The surface in question takes in a helix, the edge of a sheet and several neighboring loops on a DUF2007 domain-containing protein from Verrucomicrobiota. The binder modelled over it is a nanobody.

Target sequence: MQEVYRHHDSSSIGLIDGILRESGIPTLVKNWTGGNITEIPIPSLYPSIHVLEDAQADEAKRIIEEYLHQDTKELPEWTCPNCHNTVDGYLSECWSCQTER

Starting nanobody: QVQLVESGGGSAQPGGSLRLSCAVSGSSIIPGSMGWFRQAPGKQRELVARIKFRDDEINYADSVKGRFTISRDNGWNTVYLQSNSLKPEDSAVYYCNVVAIDLDTHRFGIYWGQGTQVTVSS

Backbone model:
């Protein structure tokens, strides 16, 4: 059993868990009620999704990554003002020289 | 918690080959792309090769095209750099990085390894 996702928002957990199960990946959700308990984020208390078979963890991560990127694919690239490299739109700093956007 | 471990560095003769590996460990991120960079003494760090895991989009520096090949494993946590036809100018510390989603903050971040030395005899 391996953790593949966590989020303080239980709605995000339910959605991602549903996507994984629909893809044939059995899961267990821990800490369903742990999200948003405090005003200070405590990631160890977040609801979390665990895949039951460790061998499916990499596939689960691929599905989650694709879902999380679906809105970021539309963001235009930007040119770093320091090193002039092209940077993906979802990054707030340059991958080469760490200059902020 | 996030660790990048480079390996496969060392010494080579001109025309020789080395295979570099970089593995990401840690449960707090989901990787999206990885890359190899290098820095020679007195020079700026430069891109060598980069791969996006989703679509296998690959970018190479002009100075290594045709000689170096980047590849990855299916688990989205390891990349390799096959470095053939090595030249003395390829001598540098080689770093890997990963661009990933941080599961604790849900923001994209960039994480770097500590580097591995490659030395090609002149």
């Amino acid at each position: 059993m391996q953790e593949v996702y966590r989020h303080h928002d239980s709605s995000s957990i339910g959605l991602i868990d549903g996507i994984l199960r629909e893809s044939g990946i059995p899961t267990l959700v821990k800490n369903w009620t742990g999200g948003n308990i405090t005003e200070i984020p405590i990631p160890s208390l977040y609801p979390s999704i665990h895949v039951l078979e460790d061998a499916q963890a990499d596939e689960a991560k691929r599905i989650i990554e694709e879902y999380l990127h679906q809105d970021t694919k539309e963001l235009p690239e930007w040119t770093c003002p320091n090193c002039h490299n092209t940077v993906d739109g979802y990054l707030s700093e340059c991958w080469s020289c760490q200059t902020e956007r | 918690q996030v660790q990048l471990v480079e390996s496969g560095g060392g010494s080579a003769q001109p025309g020789g080959s080395l295979r570099l590996s970089c593995a990401v460990s840690g449960s707090s991120i989901i990787p999206g792309s990885m890359g190899w960079f290098r820095q020679a003494p007195g020079k700026q760090r430069e891109l060598v090769a980069r791969i996006k895991f989703r679509d296998d989009e690959i970018n190479y520096a002009d100075s290594v095209k045709g000689r170096f090949t980047i590849s990855r494993d299916n688990g989205w946590n390891t990349v390799y750099l096959q470095s053939n036809s090595l030249k003395p100018e390829d001598s540098a510390v080689y770093y890997c990085n990963v661009v990933a989603i941080d599961l604790d903050t849900h923001r994209f971040g960039i994480y770097w390894g500590q580097g591995t030395q490659v030395t090609v005899s002149s």

However plausible they look, the structures and binding effects described here are computed, and none has been measured. Each candidate makes one mutation in the template, meaning the best design so far. Residues are numbered sequentially along each chain, with no antibody numbering scheme.

We begin in the nanobody's CDR3 loop, with phenylalanine 108 to lysine. The starting design cannot be placed reliably on the target, so the phenylalanine has no known partners. In the prediction, this mutation seems to hurt binding. The candidate's position is uncertain too, leaving no contacts to explain why.

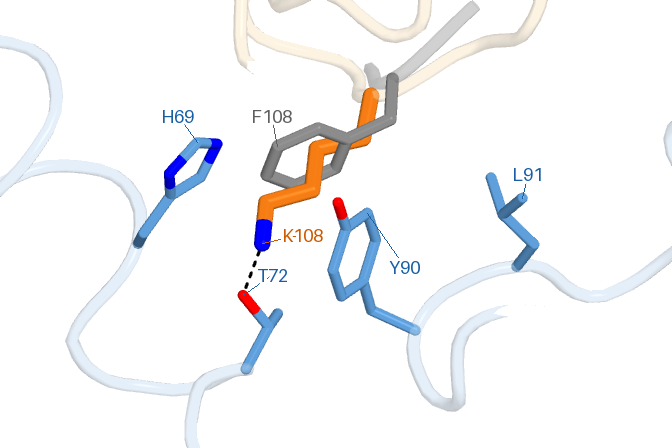
Phenylalanine 108 to lysine, with the old side chain in gray, the new one in orange, and target residues including His69, Tyr90 and Leu91 in blue. Here and below, any dashes link polar atoms that lie close in one sampled model; the text follows the consensus of the predictions, so the two can differ.

Aspartate 104 to arginine reverses a charge in CDR3, at another residue with unknown partners. With it applied, predicted binding is reduced. A positive charge may be unwelcome here, though no dependable structure backs that up.

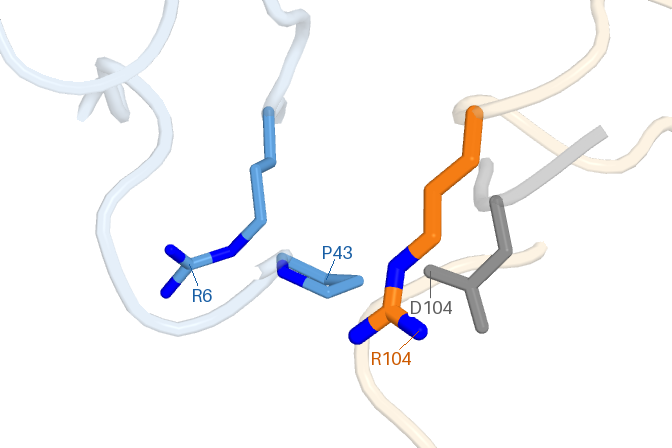
Aspartate 104 to arginine, with the target's Arg6 and Pro43.

Aspartate 104 to methionine makes the same side chain neutral and greasy. This form is predicted to perform on a par with the template, and it is not kept. The methionine rests against the target's Tyr46 and makes a backbone hydrogen bond with its His7, apparently for no net gain.

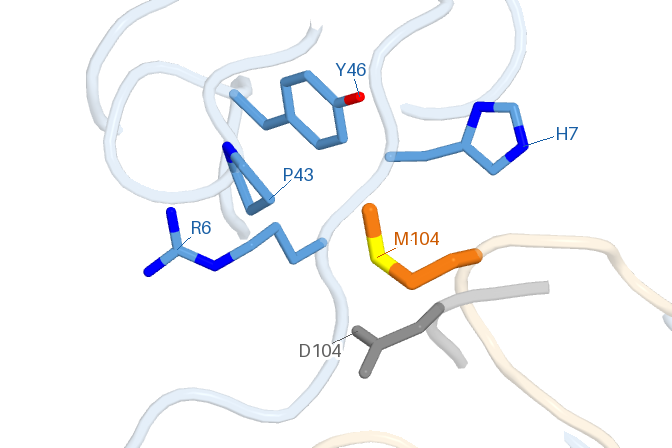
Aspartate 104 to methionine, with the target's Arg6, His7, Pro43 and Tyr46.

Phenylalanine 108 to valine trades the ring, still without defined contacts, for a small branched side chain. The change seems to hurt modelled binding. No trustworthy arrangement emerges to suggest a cause.

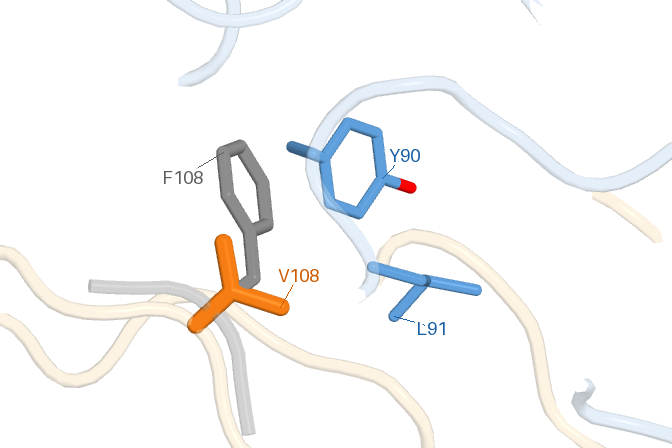
Phenylalanine 108 to valine near the target's Tyr90 and Leu91, with the old binder laid onto the new pose.

Phenylalanine 108 to proline replaces that ring with a residue that restricts the backbone. Binding is again expected to be reduced. Proline could distort CDR3, but without a reliable complex that is a guess.

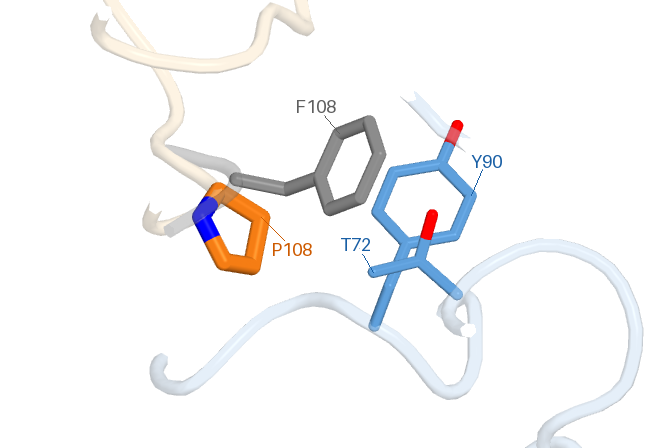
Phenylalanine 108 to proline near the target's Thr72 and Tyr90, with the old binder laid onto the new pose.

Isoleucine 101 to asparagine turns a hydrophobic CDR3 residue, its partners also undetermined, into a polar one. The asparagine form performs worse than the template in the prediction. Its placement stays uncertain, so contacts offer no explanation.

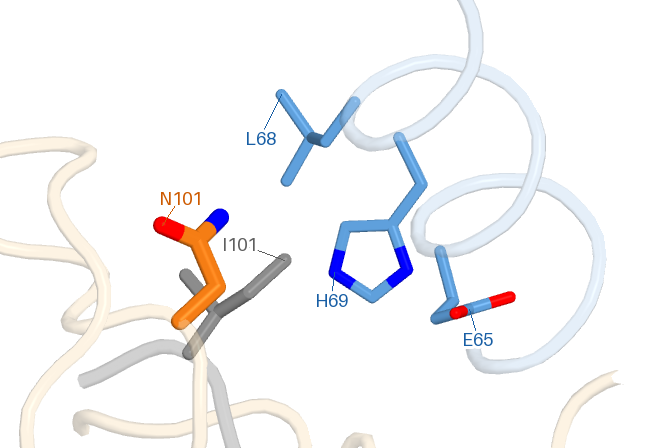
Isoleucine 101 to asparagine, with the target's Glu65, Leu68 and His69.

Isoleucine 30 to glutamine makes a similar swap in CDR1, where the contacts are equally unclear. It seems to hurt predicted binding. The position may prefer a hydrophobic side chain, although this candidate has no settled structure either.

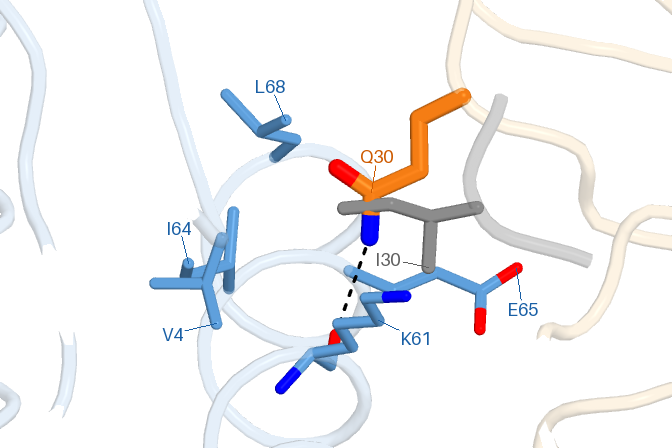
Isoleucine 30 to glutamine, with target residues including Lys61, Ile64, Glu65 and Leu68.

Arginine 54 to tyrosine replaces a charged CDR2 residue that has no assignable partners. With this mutation, predicted binding is enhanced, and the candidate becomes the template. The nanobody now takes a definite position, with the tyrosine against Glu65 and His69 on the target's helix. A flat ring plausibly fits there better than a long, flexible arginine, even beside an acidic residue.

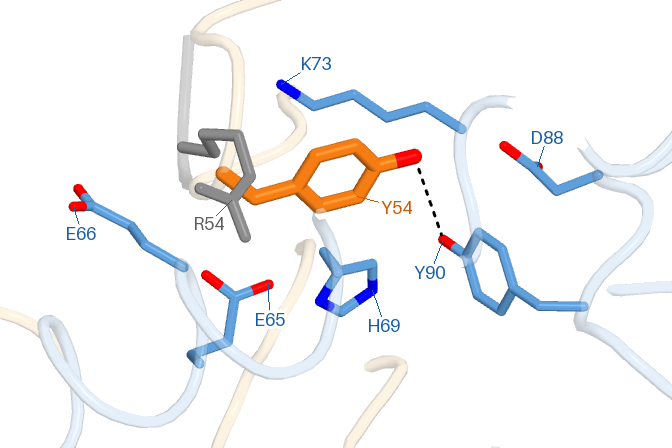
Arginine 54 to tyrosine, with target residues including Glu65, Glu66, His69 and Lys73.

Next comes isoleucine 30 to phenylalanine. In the new template, the isoleucine lies against the target's Lys61, Ile64 and Glu65. The phenylalanine form is computed to perform worse, and the nanobody's position becomes uncertain again. Perhaps this template cannot accommodate the larger side chain.

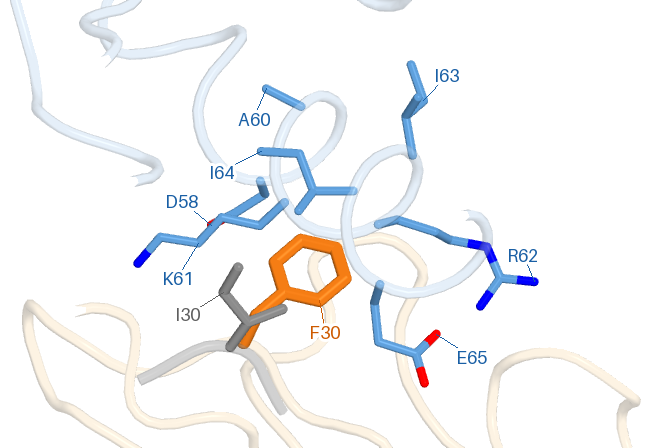
Isoleucine 30 to phenylalanine near the target's Lys61, Ile64 and Glu65, with the variant laid onto the earlier design's pose.

Glycine 32 to leucine adds a side chain at a CDR1 position that only grazes the target's Glu65. This seems to help modelled binding, and the leucine is carried forward. It reaches the target's Glu65, His69 and Tyr90, probably filling space between the helix and a loop. Elsewhere, the nanobody gains hydrogen bonds to the target's Arg62, Trp95 and Ser96, while its Leu103 leaves the target's Arg6.

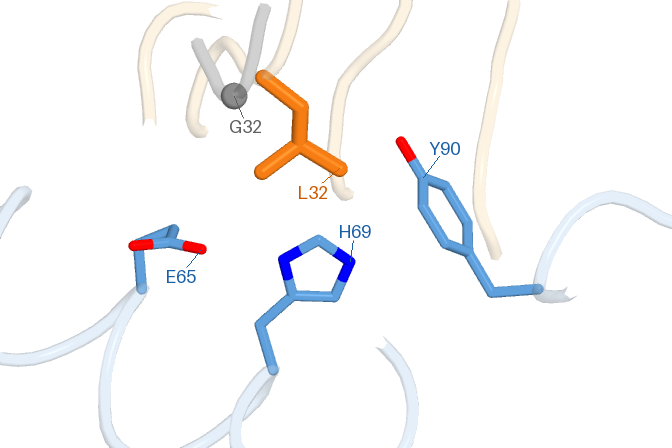
Glycine 32 to leucine, with the target's Glu65, His69 and Tyr90.

Isoleucine 101 to tyrosine enlarges a residue that now sits against the target's Leu68. With it applied, binding is expected to weaken. The tyrosine finds no partner beyond Leu68. The nanobody's His106 gains a hydrogen bond to the target's His8, but those to Arg62 and Ser96 disappear. Since asparagine also fares worse here, a medium-sized, nonpolar side chain may suit the site.

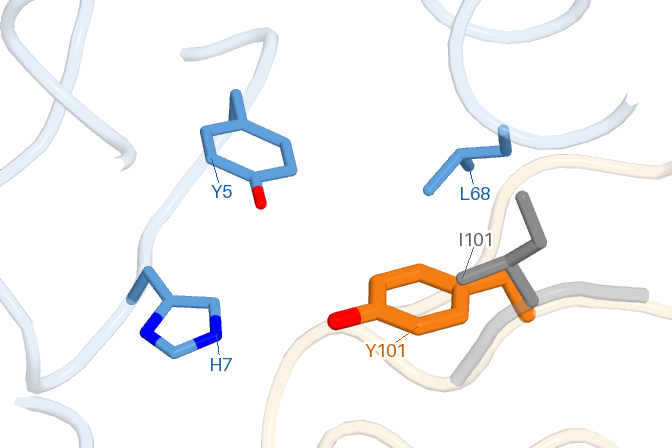
Isoleucine 101 to tyrosine, with the target's Tyr5, His7 and Leu68.

Phenylalanine 108 to proline returns, this time with the ring touching the target's His69, Tyr90 and Leu91. The proline form is predicted to perform far worse than the template. It keeps Tyr90 and Leu91 but loses His69, and the hydrogen bonds to the target's Arg62 and Ser96 go as well. Proline has now done poorly in two settings, which suggests that its backbone constraint is the trouble.

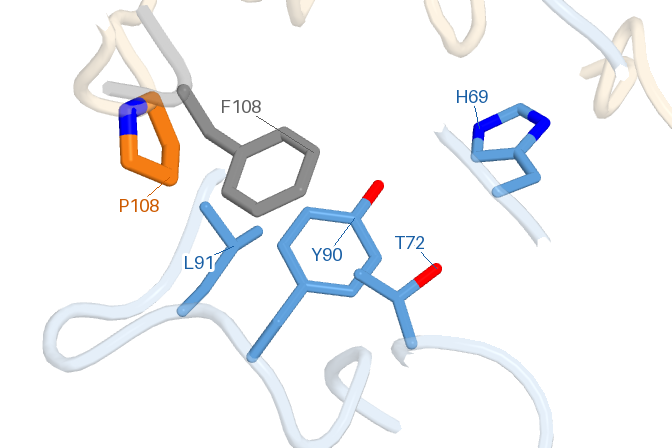
Phenylalanine 108 to proline, with the target's His69, Thr72, Tyr90 and Leu91.

Tyrosine 54 to threonine removes a ring that spans the target's Glu65, His69 and Lys73. The mutation seems to hurt computed binding. The nanobody shifts, and threonine keeps only Glu65 of those partners, adding a backbone hydrogen bond to the target's Arg62. Salt bridges form elsewhere, to the target's Asp58 and Arg62, but apparently cannot make up for the loss of the ring and other contacts.

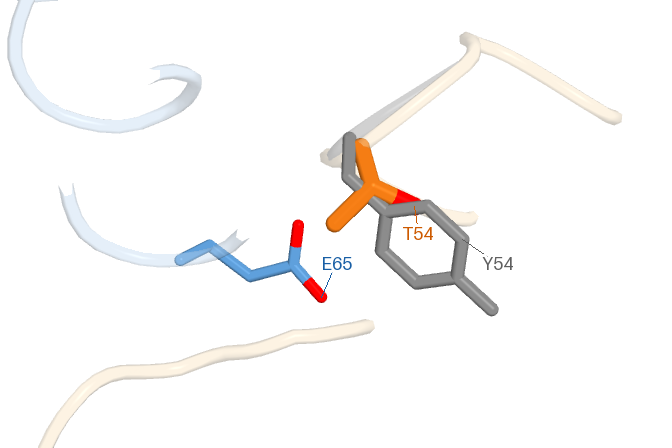
Tyrosine 54 to threonine near the target's Glu65, with the old binder laid onto the new pose.

Isoleucine 30 to phenylalanine comes up again, now with Leu32 in the nanobody and the isoleucine touching the target's Ile64 and Glu65. Predicted binding is enhanced, making this the template. The nanobody shifts, and the ring lies along the target's Lys61, Ile64, Glu65 and Leu68. The nanobody's Arg72 forms a salt bridge with the target's Asp58 while nearing the like-charged Arg62, and the nanobody's Asp104 loses its salt bridge to the target's Arg6. Only Leu32 distinguishes this candidate from the earlier attempt, so the leucine probably supports an arrangement in which the ring fits.

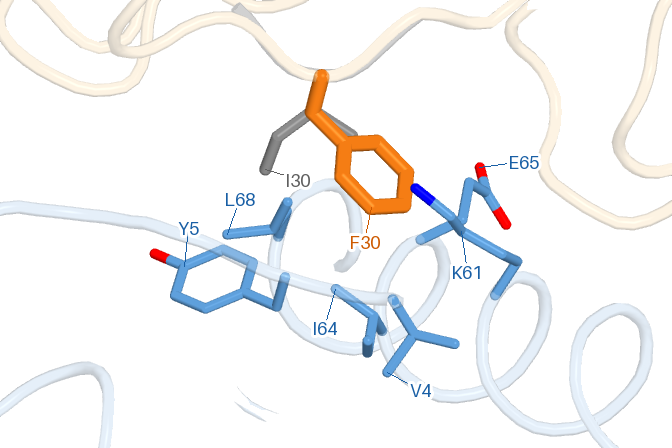
Isoleucine 30 to phenylalanine near the target's Lys61, Ile64, Glu65 and Leu68, with the old binder laid onto the new pose.

Phenylalanine 108 to isoleucine replaces a ring that, after the shift, meets the target's His69 and Tyr90. This form performs on a par with the template in the prediction and is set aside. The isoleucine touches only Tyr90, while the nanobody's Ile101 picks up His69. The ring appears dispensable in this setting.

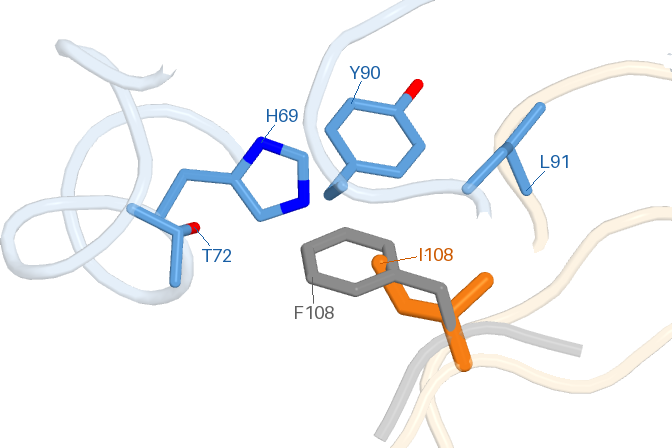
Phenylalanine 108 to isoleucine, with the target's His69, Thr72, Tyr90 and Leu91.

Leucine 32 to tyrosine puts a ring where the leucine leans on the target's Tyr90. It seems to hurt predicted binding. The tyrosine keeps Tyr90 and adds the target's His69, so contacts alone do not explain the decline. It may simply be too bulky for the space.

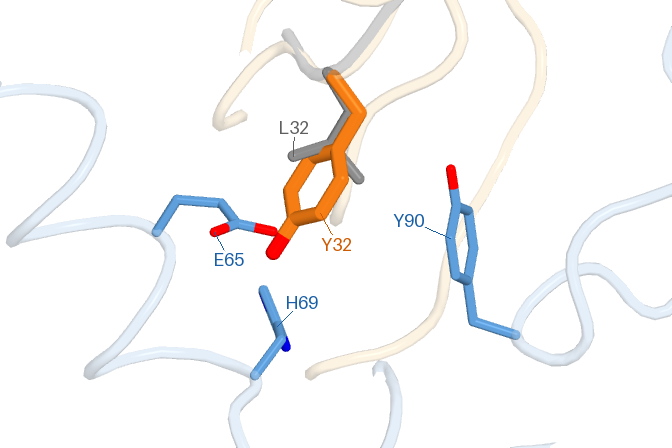
Leucine 32 to tyrosine, with the target's Glu65, His69 and Tyr90.

Serine 27 to methionine lengthens a CDR1 residue that touches the target's Pro43. With it applied, modelled binding is maintained, and the template keeps its serine. Methionine also reaches the target's Pro41, but that contact may barely repay the cost of ordering a flexible side chain.

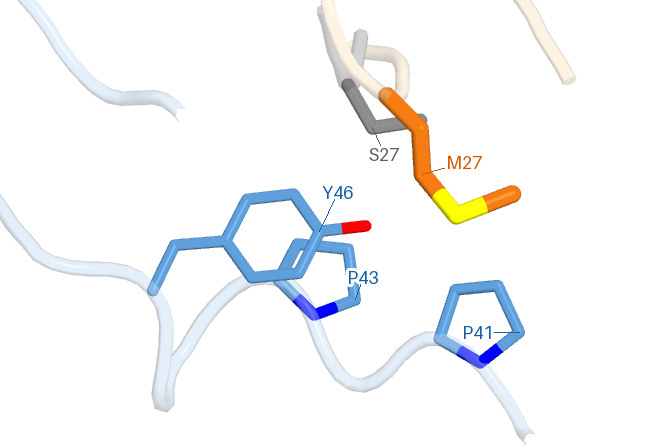
Serine 27 to methionine, with the target's Pro41, Pro43 and Tyr46.

Phenylalanine 108 to valine is now tried on the current template, whose ring contacts the target's His69 and Tyr90. The valine form is predicted to perform better, and it is kept. Valine touches only Tyr90, and the nanobody's Val99 loses contact with the target's Leu91, so added contacts are not the reason. Because the same mutation sets back the starting design, a compact residue may help only once the other mutations have positioned the nanobody.

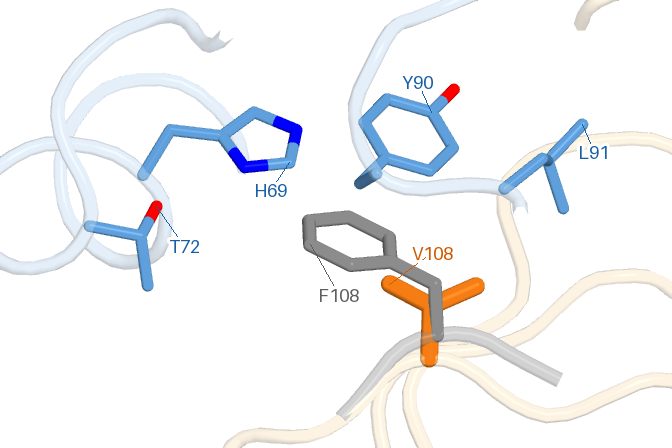
Phenylalanine 108 to valine, with the target's His69, Thr72, Tyr90 and Leu91.

That candidate is the best overall. It combines isoleucine 30 to phenylalanine, glycine 32 to leucine, arginine 54 to tyrosine and phenylalanine 108 to valine. It ranks far above the start in predicted binding, and its interface is modelled with confidence.

Final nanobody: QVQLVESGGGSAQPGGSLRLSCAVSGSSIFPLSMGWFRQAPGKQRELVARIKFYDDEINYADSVKGRFTISRDNGWNTVYLQSNSLKPEDSAVYYCNVVAIDLDTHRVGIYWGQGTQVTVSS

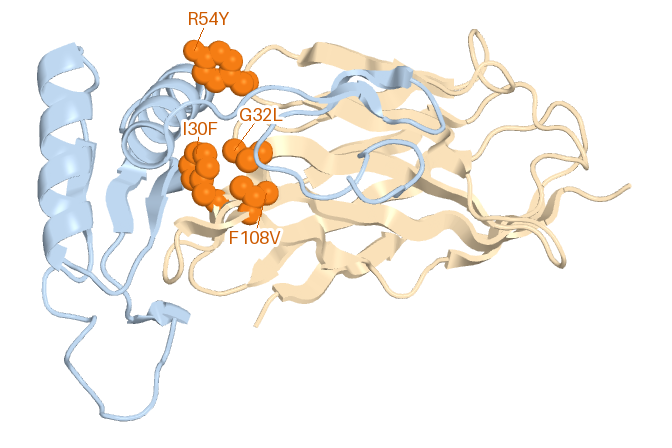
The whole final complex, with the target in pale blue, the binder in pale orange and the side chains that differ from the start as orange spheres.

What the predictions favor on this target is broad packing along its helix, especially around Glu65. Many residues there are charged, but their carbon-rich stems offer surface for rings to lie on. On the nanobody, that means tyrosine at 54, which in the final model also hydrogen-bonds to the target's Glu66, and leucine at 32, which links the helix to the target's Tyr90. With those in place, phenylalanine is favored at 30, and then a compact valine at 108.

Unchanged residues carry the rest of the modelled interface, though most are untested. The nanobody's Ile101 and Leu103 cover the target's Leu68, and its Asp104 hydrogen-bonds to the target's His7 and His8. Its Leu47, Arg50 and Asn59 surround the target's Trp95, and its Trp76 lies on the helix. Its Lys52 and Arg72 form salt bridges with the target's Asp88 and Asp58, respectively.

The predictions argue against proline at nanobody position 108, tyrosine at 32 or 101, and threonine at 54. In the starting design, at least, they also disfavor glutamine at 30, asparagine at 101, arginine at 104 and lysine at 108. Those early verdicts deserve caution, since positions 30 and 108 both show that a mutation's predicted effect can reverse once the rest of the interface changes.